The target was a polyhydroxyalkanoic acid system protein from Gammaproteobacteria.

Target sequence: MSQISVERSHSLGLETARAKVGALAEKLTRDYGVECRWEGDTLQFSRTGVDGRIEVGEDKVRVDATLGFFFSALSSQIEHEIEKKLDKALQA

Starting nanobody: QVQLVESGGGLVQAGGSLRLSCAASGSISSDPIMGWYRQAPGKERELVAAITYYGTPIYADSVKGRFTISRDNAKNTVYLQMNSLKPEDTAVYYCNFEELLTRGGRRVIVGYWGKGTPVTVSS

Co-folded model of the target and the binder:
């Protein structure tokens, strides 16, 4: 199993960044069936093959994910997609 | 309790075909990812193919175009059609199912492995 960690700085502030991450979460649920749940300012997300979280702060957002046996073979592609989606959501 | 039962391995001449099957018994409580790994003598286990619940296939580069993975969700069964077999495909092929379960309030990735089915491709 593989681990992914991605962090990005932002200047949106906590409330706006949380709303942007929330919108991303709704899209993941709709498009891929990912289950999402907020615990404070951390979004927990999971689907078979992936389990992770997005921690939202005042000036940064951090994504940590664990990939199962099959998705670990694609960890570089998945990390790249996470980076793209996070950059788009935060639009620095 | 989940048990995986593999079938379809054997001896075949190069250029031939085999079809592997793997059925899960017992209760599967999530949408599993199903697939196949292989291990040749003296080598590391490697991914061959996997298929998600939505039917999205994943293939190792070494088998693309020759192998086809499919699943029958009603039977909790995964299939691997292996065409144009080469001596390099000789290995023990392992079925693997993967679930995401909740245990003690935590999400846990759980894998089930078959005993393996030997495939020998003669030149």
């Amino acid at each position: 199993m593989s681990q992914i960690s991605v962090e990005r700085s932002h200047s949106l502030g906590l409330e706006t960044a949380r709303a942007k991450v929330g919108a991303l979460a709704e899209k993941l649920t709709r498009d891929y069936g990912v289950e999402c749940r907020w615990e404070g300012d951390t979004l927990q997300f999971s689907r078979t093959g992936v389990d992770g979280r997005i921690e939202v702060g005042e000036d940064k957002v951090r994504v940590d994910a664990t990939l199962g046996f099959f998705f670990s073979a694609l960890s570089s592609q998945i990390e790249h997609e996470i980076e793209k989606k996070l950059d788009k959501a935060l639009q620095a | 309790q989940v048990q995986l039962v593999e079938s379809g391995g054997g001896l075949v001449q190069a250029g031939g075909s085999l079809r592997l099957s793997c059925a899960a018994s017992g209760s599967i409580s999530s949408d599993p990812i199903m697939g196949w790994y292989r291990q040749a003598p003296g080598k590391e286990r490697e991914l061959v193919a996997a298929i998600t619940y939505y039917g999205t296939p994943i293939y190792a580069d070494s088998v693309k175009g020759r192998f086809t993975i499919s699943r029958d969700n009603a039977k909790n069964t995964v299939y691997l059609q292996m065409n144009s077999l080469k001596p390099e495909d000789t290995a023990v092929y392992y079925c693997n199912f993967e679930e995401l379960l909740t245990r003690g309030g935590r999400r846990v990735i759980v894998g089930y492995w078959g005993k393996g089915t030997p495939v020998t491709v003669s030149s």

All structures and outcomes described here came from computational predictions assessed at the interface, and none was measured.

## Step 1

L100R + G111L scored above the starting design and became the parent. In CDR3, Leu100 had rested against target Ser46 and Arg47. Arginine added hydrogen bonds to Ser46 and the Arg47 backbone, plus a salt bridge to target Asp51. Leu111 packed against target Phe69, which glycine had only grazed. Either swap could explain the gain.

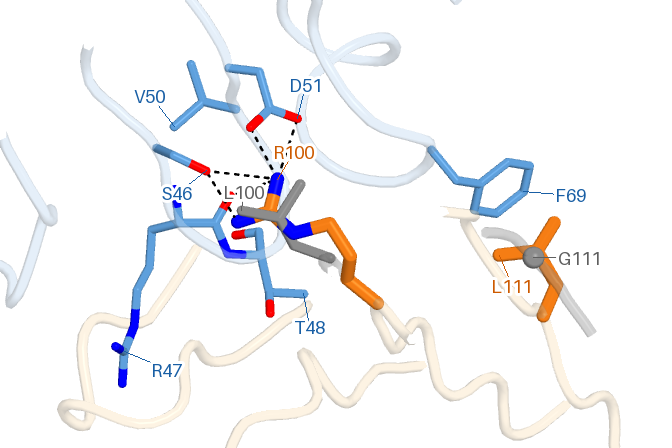
L100R + G111L near target Ser46, Arg47, Asp51 and Phe69, with old side chains gray, new ones orange and target residues blue. Here and below, any dashes link polar atoms that lie close in one sampled model; the discussion ignores those that don't recur across predictions.

## Step 2

R103I + L111G fell far below the parent, with no reliable binding pose predicted. In CDR3, Arg103 had lacked a steady target contact, while Leu111 had covered target Phe69. Losing that packing may have contributed, although the starting design had docked with Gly111.

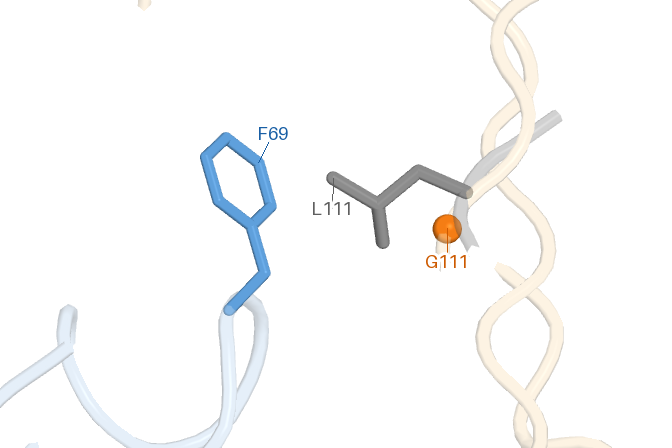
L111G beside target Phe69.

## Step 3

G35A + L111A underperformed badly in silico and could not be placed confidently. Alanine offered target Phe69 less hydrophobic surface than Leu111 had. It also added a methyl group at CDR1 Gly35, close to target Phe70, where room may have been scarce.

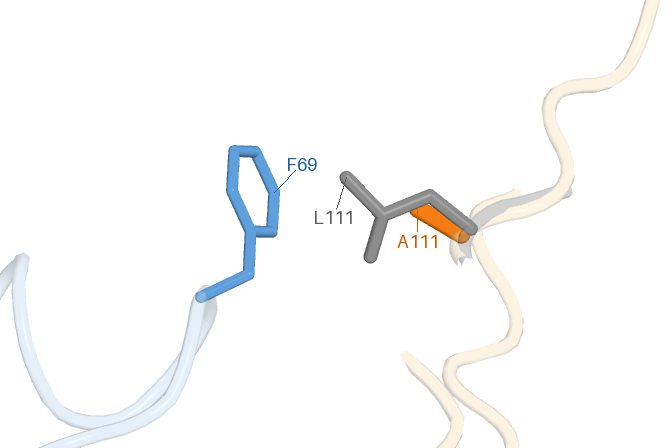
L111A near target Phe69, overlaid on the parent's pose.

## Step 4

I33D + L111W scored far below the parent and left the pose uncertain. CDR1 Ile33 had nestled against target Thr48, Phe70 and Phe71, a largely nonpolar setting where a carboxylate would probably be costly. Trp111 may also have been too bulky beside target Phe69.

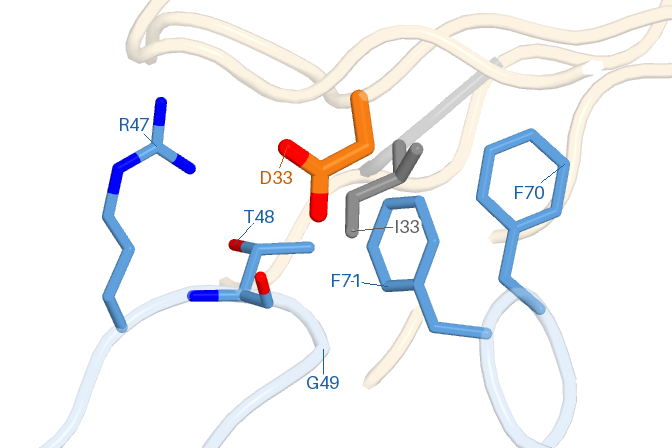
I33D among target Thr48, Phe70 and Phe71.

## Step 5

I33L + E98D greatly underperformed the parent in silico, yielding no dependable complex. CDR3 Glu98 had hydrogen-bonded to the backbone of target Phe69 and Phe70, which the shorter aspartate might not reach. Leucine also changed the branching at binder position 33, so the cause remained unresolved.

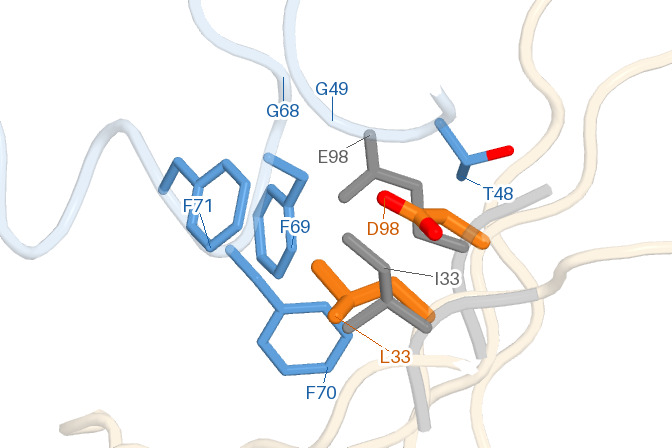
I33L + E98D near target Thr48, Phe69, Phe70 and Phe71, overlaid on the parent's pose.

## Step 6

With M34L + R100Y, the design scored far lower and had no trustworthy pose. Tyrosine could not reproduce the salt bridge from Arg100 to target Asp51. CDR1 Met34 had hardly touched target Phe70, so any effect of that swap was probably indirect.

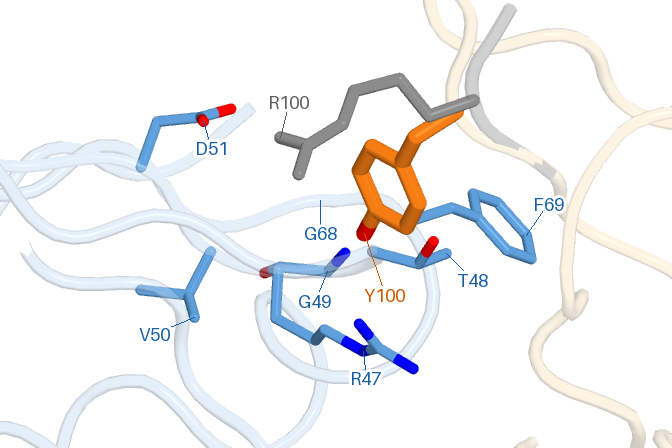
R100Y near target Arg47, Thr48 and Asp51, overlaid on the parent's pose.

## Step 7

G35N + I58V landed far below the parent, without a convincing pose. Valine shortened CDR2 Ile58, which had lain against target Phe71 and Leu74. Asparagine introduced polar bulk near target Phe70, again raising the possibility that binder position 35 needed to stay small.

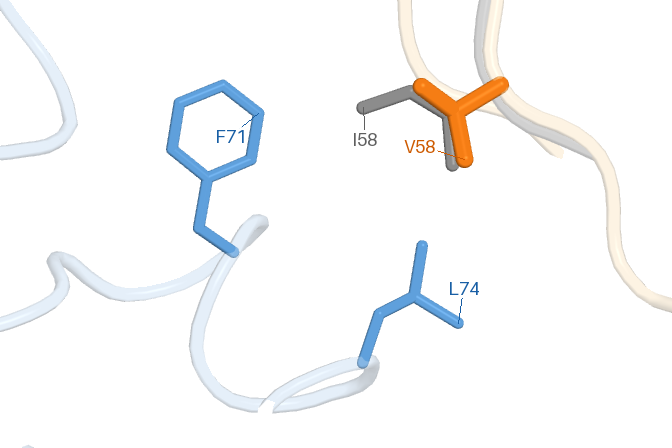
I58V near target Phe71 and Leu74, overlaid on the parent's pose.

## Step 8

A50F + I58R outperformed the parent in silico, and both CDR2 swaps were kept. Ala50 had reached only target Phe70, whereas phenylalanine spanned the hydrophobic cluster of Phe70, Phe71 and Leu74. Arg58 gave up target Phe71 but retained Leu74 and formed a salt bridge with Glu81. The ring thus appeared to cover nonpolar surface that isoleucine had vacated.

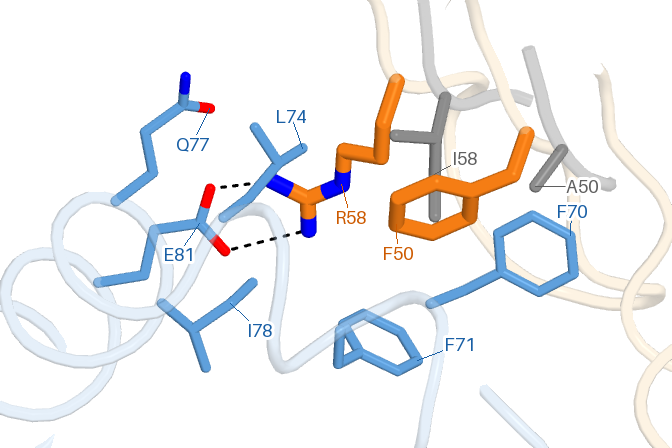
A50F + I58R with target Phe70, Phe71, Leu74 and Glu81.

## Step 9

P32W + T56H scored above the parent and replaced it. Neither original residue had held a steady target contact. In CDR2, His56 now lay against target Tyr32 and hydrogen-bonded to the backbone of target Asp31, roles that suit a polar ring. CDR1 Trp32 only brushed target Arg47, and neither swap was tested alone.

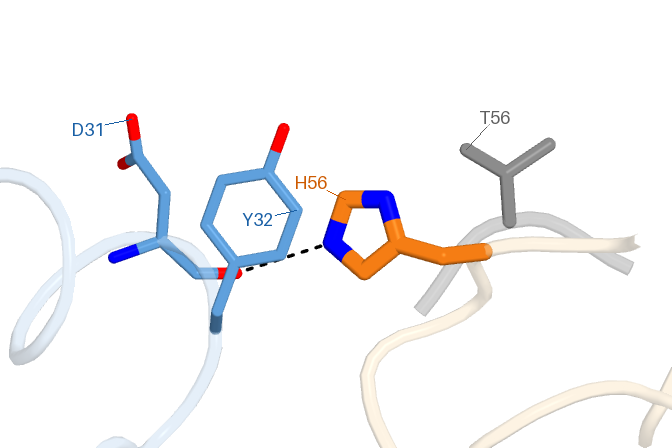
T56H beside target Asp31 and Tyr32.

## Step 10

H56V + R58N underperformed in silico and was dropped. Packing against target Tyr32 and Leu74 survived, but valine lost the hydrogen bond to the target Asp31 backbone, and asparagine lost the salt bridge to target Glu81. Packing alone seemed to serve these CDR2 positions less well.

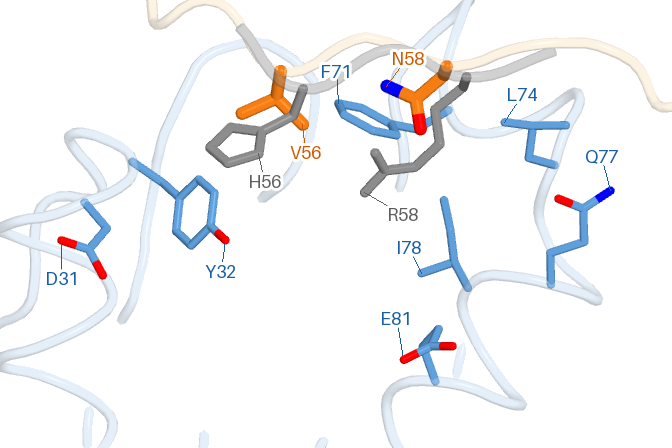
H56V + R58N with target Asp31, Tyr32, Leu74 and Glu81.

## Step 11

D31Y + M34L scored far below the parent, and no pose was credible. The binder's Asp31 had formed a salt bridge with target Arg47 and hydrogen bonds with Thr48, a network that a bulky ring could have disrupted. M34L had also featured in step 6, so it could not be excluded.

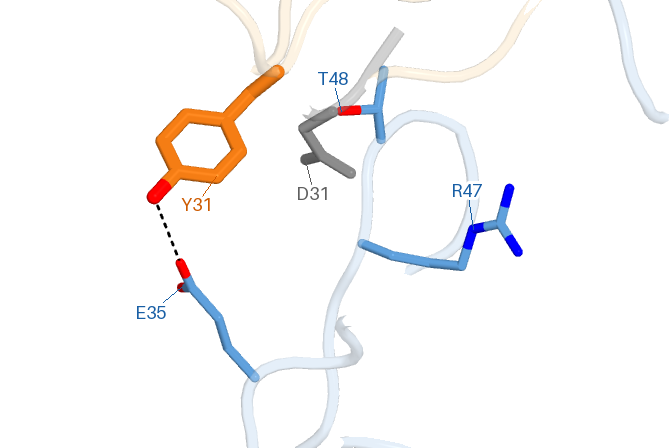
D31Y near target Glu35, Arg47 and Thr48.

## Step 12

Y59H + I109V scored about level with the parent and was not adopted. CDR2 position 59 only skimmed target Leu74 with either ring. In CDR3, Val109 lost contact with target Met1, and Arg107 lost its salt bridge to target Asp51, apparently at little cost.

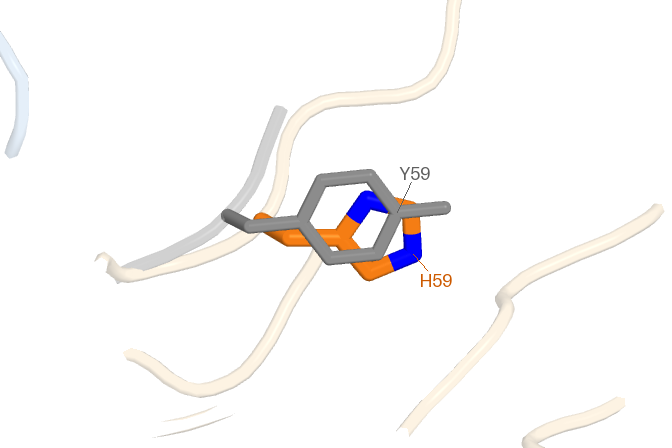
Y59H, with no target residue close enough to draw.

## Step 13

F50Y + Y54Q underperformed heavily in silico, leaving the binding mode unresolved. Tyr50 would have brought a hydroxyl toward target Phe70, Phe71 and Leu74, perhaps burying it without a partner. Gln54 removed a CDR2 ring that had rested on target Tyr32 and Gly33.

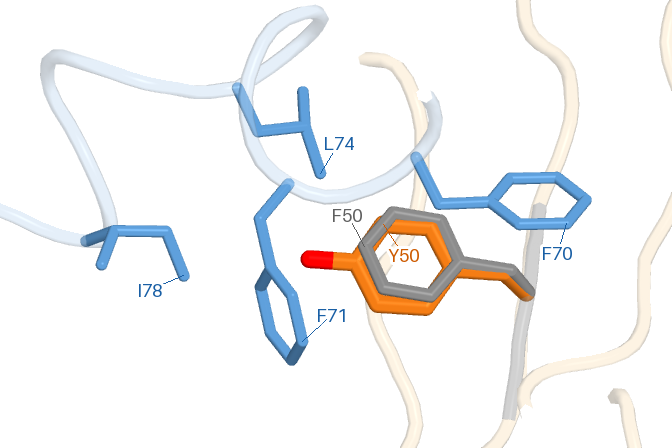
F50Y near target Phe70, Phe71 and Leu74, overlaid on the parent's pose.

## Step 14

Y54L + R58P came in far below the parent. Leu54 kept target Gly33 but lost Tyr32, and Pro58 lost both target Leu74 and Glu81. Between them, binder His56 also lost its contacts, suggesting a broader disturbance of CDR2, possibly from proline's constrained backbone.

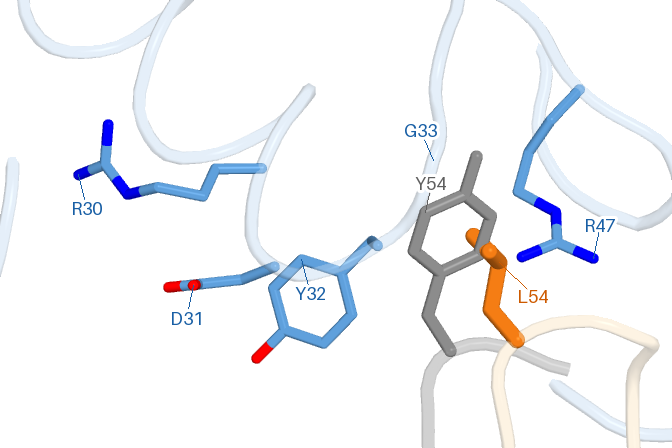
Y54L near target Asp31, Tyr32 and Gly33.

## Step 15

R100L + L111G, the reversal of step 1, scored below the parent. Leu100 still packed along target Ser46 to Thr48 but lacked arginine's hydrogen bonds and its salt bridges, by then to both target Glu35 and Asp51. Gly111 scarcely reached target Phe69. This supported keeping the pair without separating their contributions.

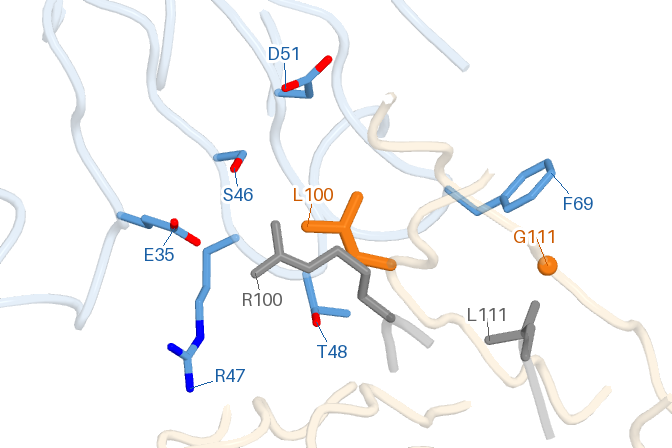
R100L + L111G with target Glu35, Ser46, Thr48, Asp51 and Phe69.

## Step 16

E99Q + I109D outperformed the parent by a wide margin in silico and was carried forward. CDR3 position 109 traded contact with target Met1 for packing on Thr48 and a hydrogen bond to the Gly49 backbone. Position 99 remained peripheral, though neutralizing it may have helped accommodate the new carboxylate. The gain came despite binder Glu98 losing its hydrogen bonds to the target backbone.

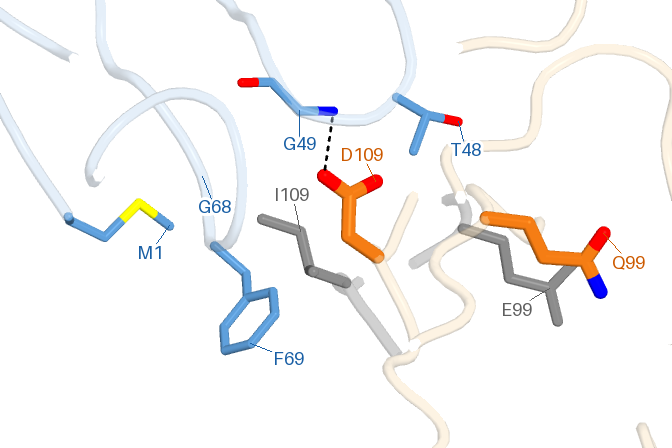
E99Q + I109D with target Met1, Thr48 and Gly49.

## Step 17

G35Y + R107Y scored far below the new parent and gave no reliable pose. CDR3 Arg107 had made a salt bridge to target Glu35 and a hydrogen bond to Ser46, and tyrosine removed its charge. A large ring at binder position 35 may also have crowded target Phe70.

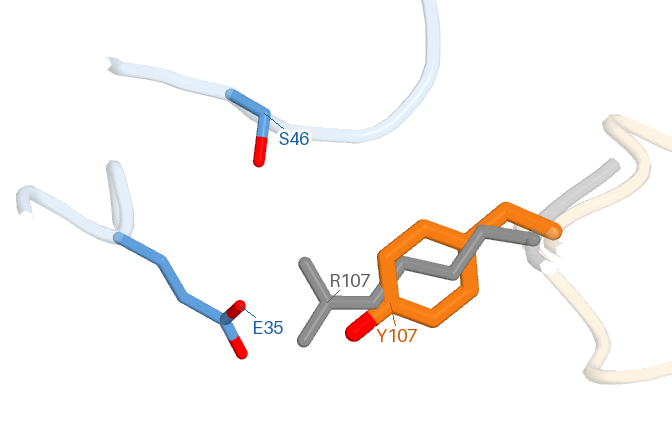
R107Y beside target Glu35 and Ser46.

## Step 18

D31S + I33A roughly tied with the parent, which was retained. In CDR1, Ser31 lost the salt bridge to target Arg47 but kept hydrogen bonds with Arg47 and Thr48. Ala33 held on to target Phe70 while losing Thr48 and Phe71. Smaller residues seemed tolerable when position 31 stayed polar and position 33 nonpolar.

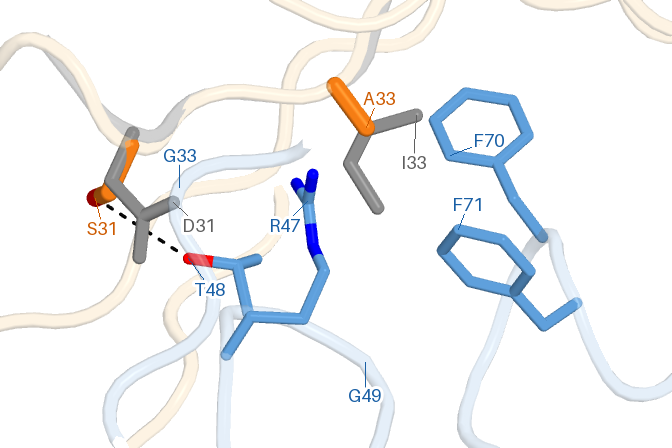
D31S + I33A with target Arg47, Thr48, Phe70 and Phe71.

## Final design

The best design came from step 16 and scored far above the start, with a confidently predicted interface. It carried P32W + A50F + T56H + I58R + E99Q + L100R + I109D + G111L.

Final sequence: QVQLVESGGGLVQAGGSLRLSCAASGSISSDWIMGWYRQAPGKERELVAFITYYGHPRYADSVKGRFTISRDNAKNTVYLQMNSLKPEDTAVYYCNFEQRLTRGGRRVDVLYWGKGTPVTVSS

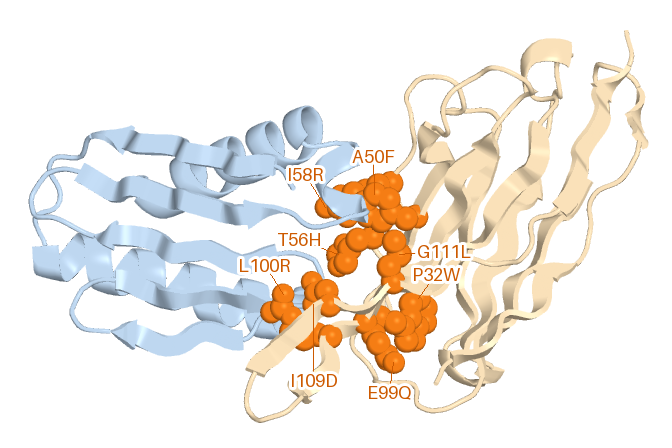
The final complex, with the target pale blue, the binder pale orange and side chains that differ from the start as orange spheres.

## What the target wanted

The predictions favored hydrophobic cover for target Phe69, Phe70, Phe71 and Leu74, supplied by binder Phe50, Leu111 and a nonpolar residue at 33, alongside framework Tyr37, Leu47 and Trp113. Around that patch they favored binder arginines at 58, 100 and 107, facing target Glu81, Asp51 and Glu35 respectively. The target's Arg47 to Gly49 stretch suited short hydrogen-bonding side chains at binder positions 31 and 109, the latter paired with neutral Gln99. Target Tyr32 suited the rings of binder Tyr54 and His56.

Designs fared poorly when they enlarged binder Gly35, replaced Met34 with leucine, put bulk at 31 or proline at 58, removed those arginines, or added polar groups facing the phenylalanines. Even the conservative I33L + E98D was disfavored. Because every step paired swaps, these preferences for individual positions remain inferences.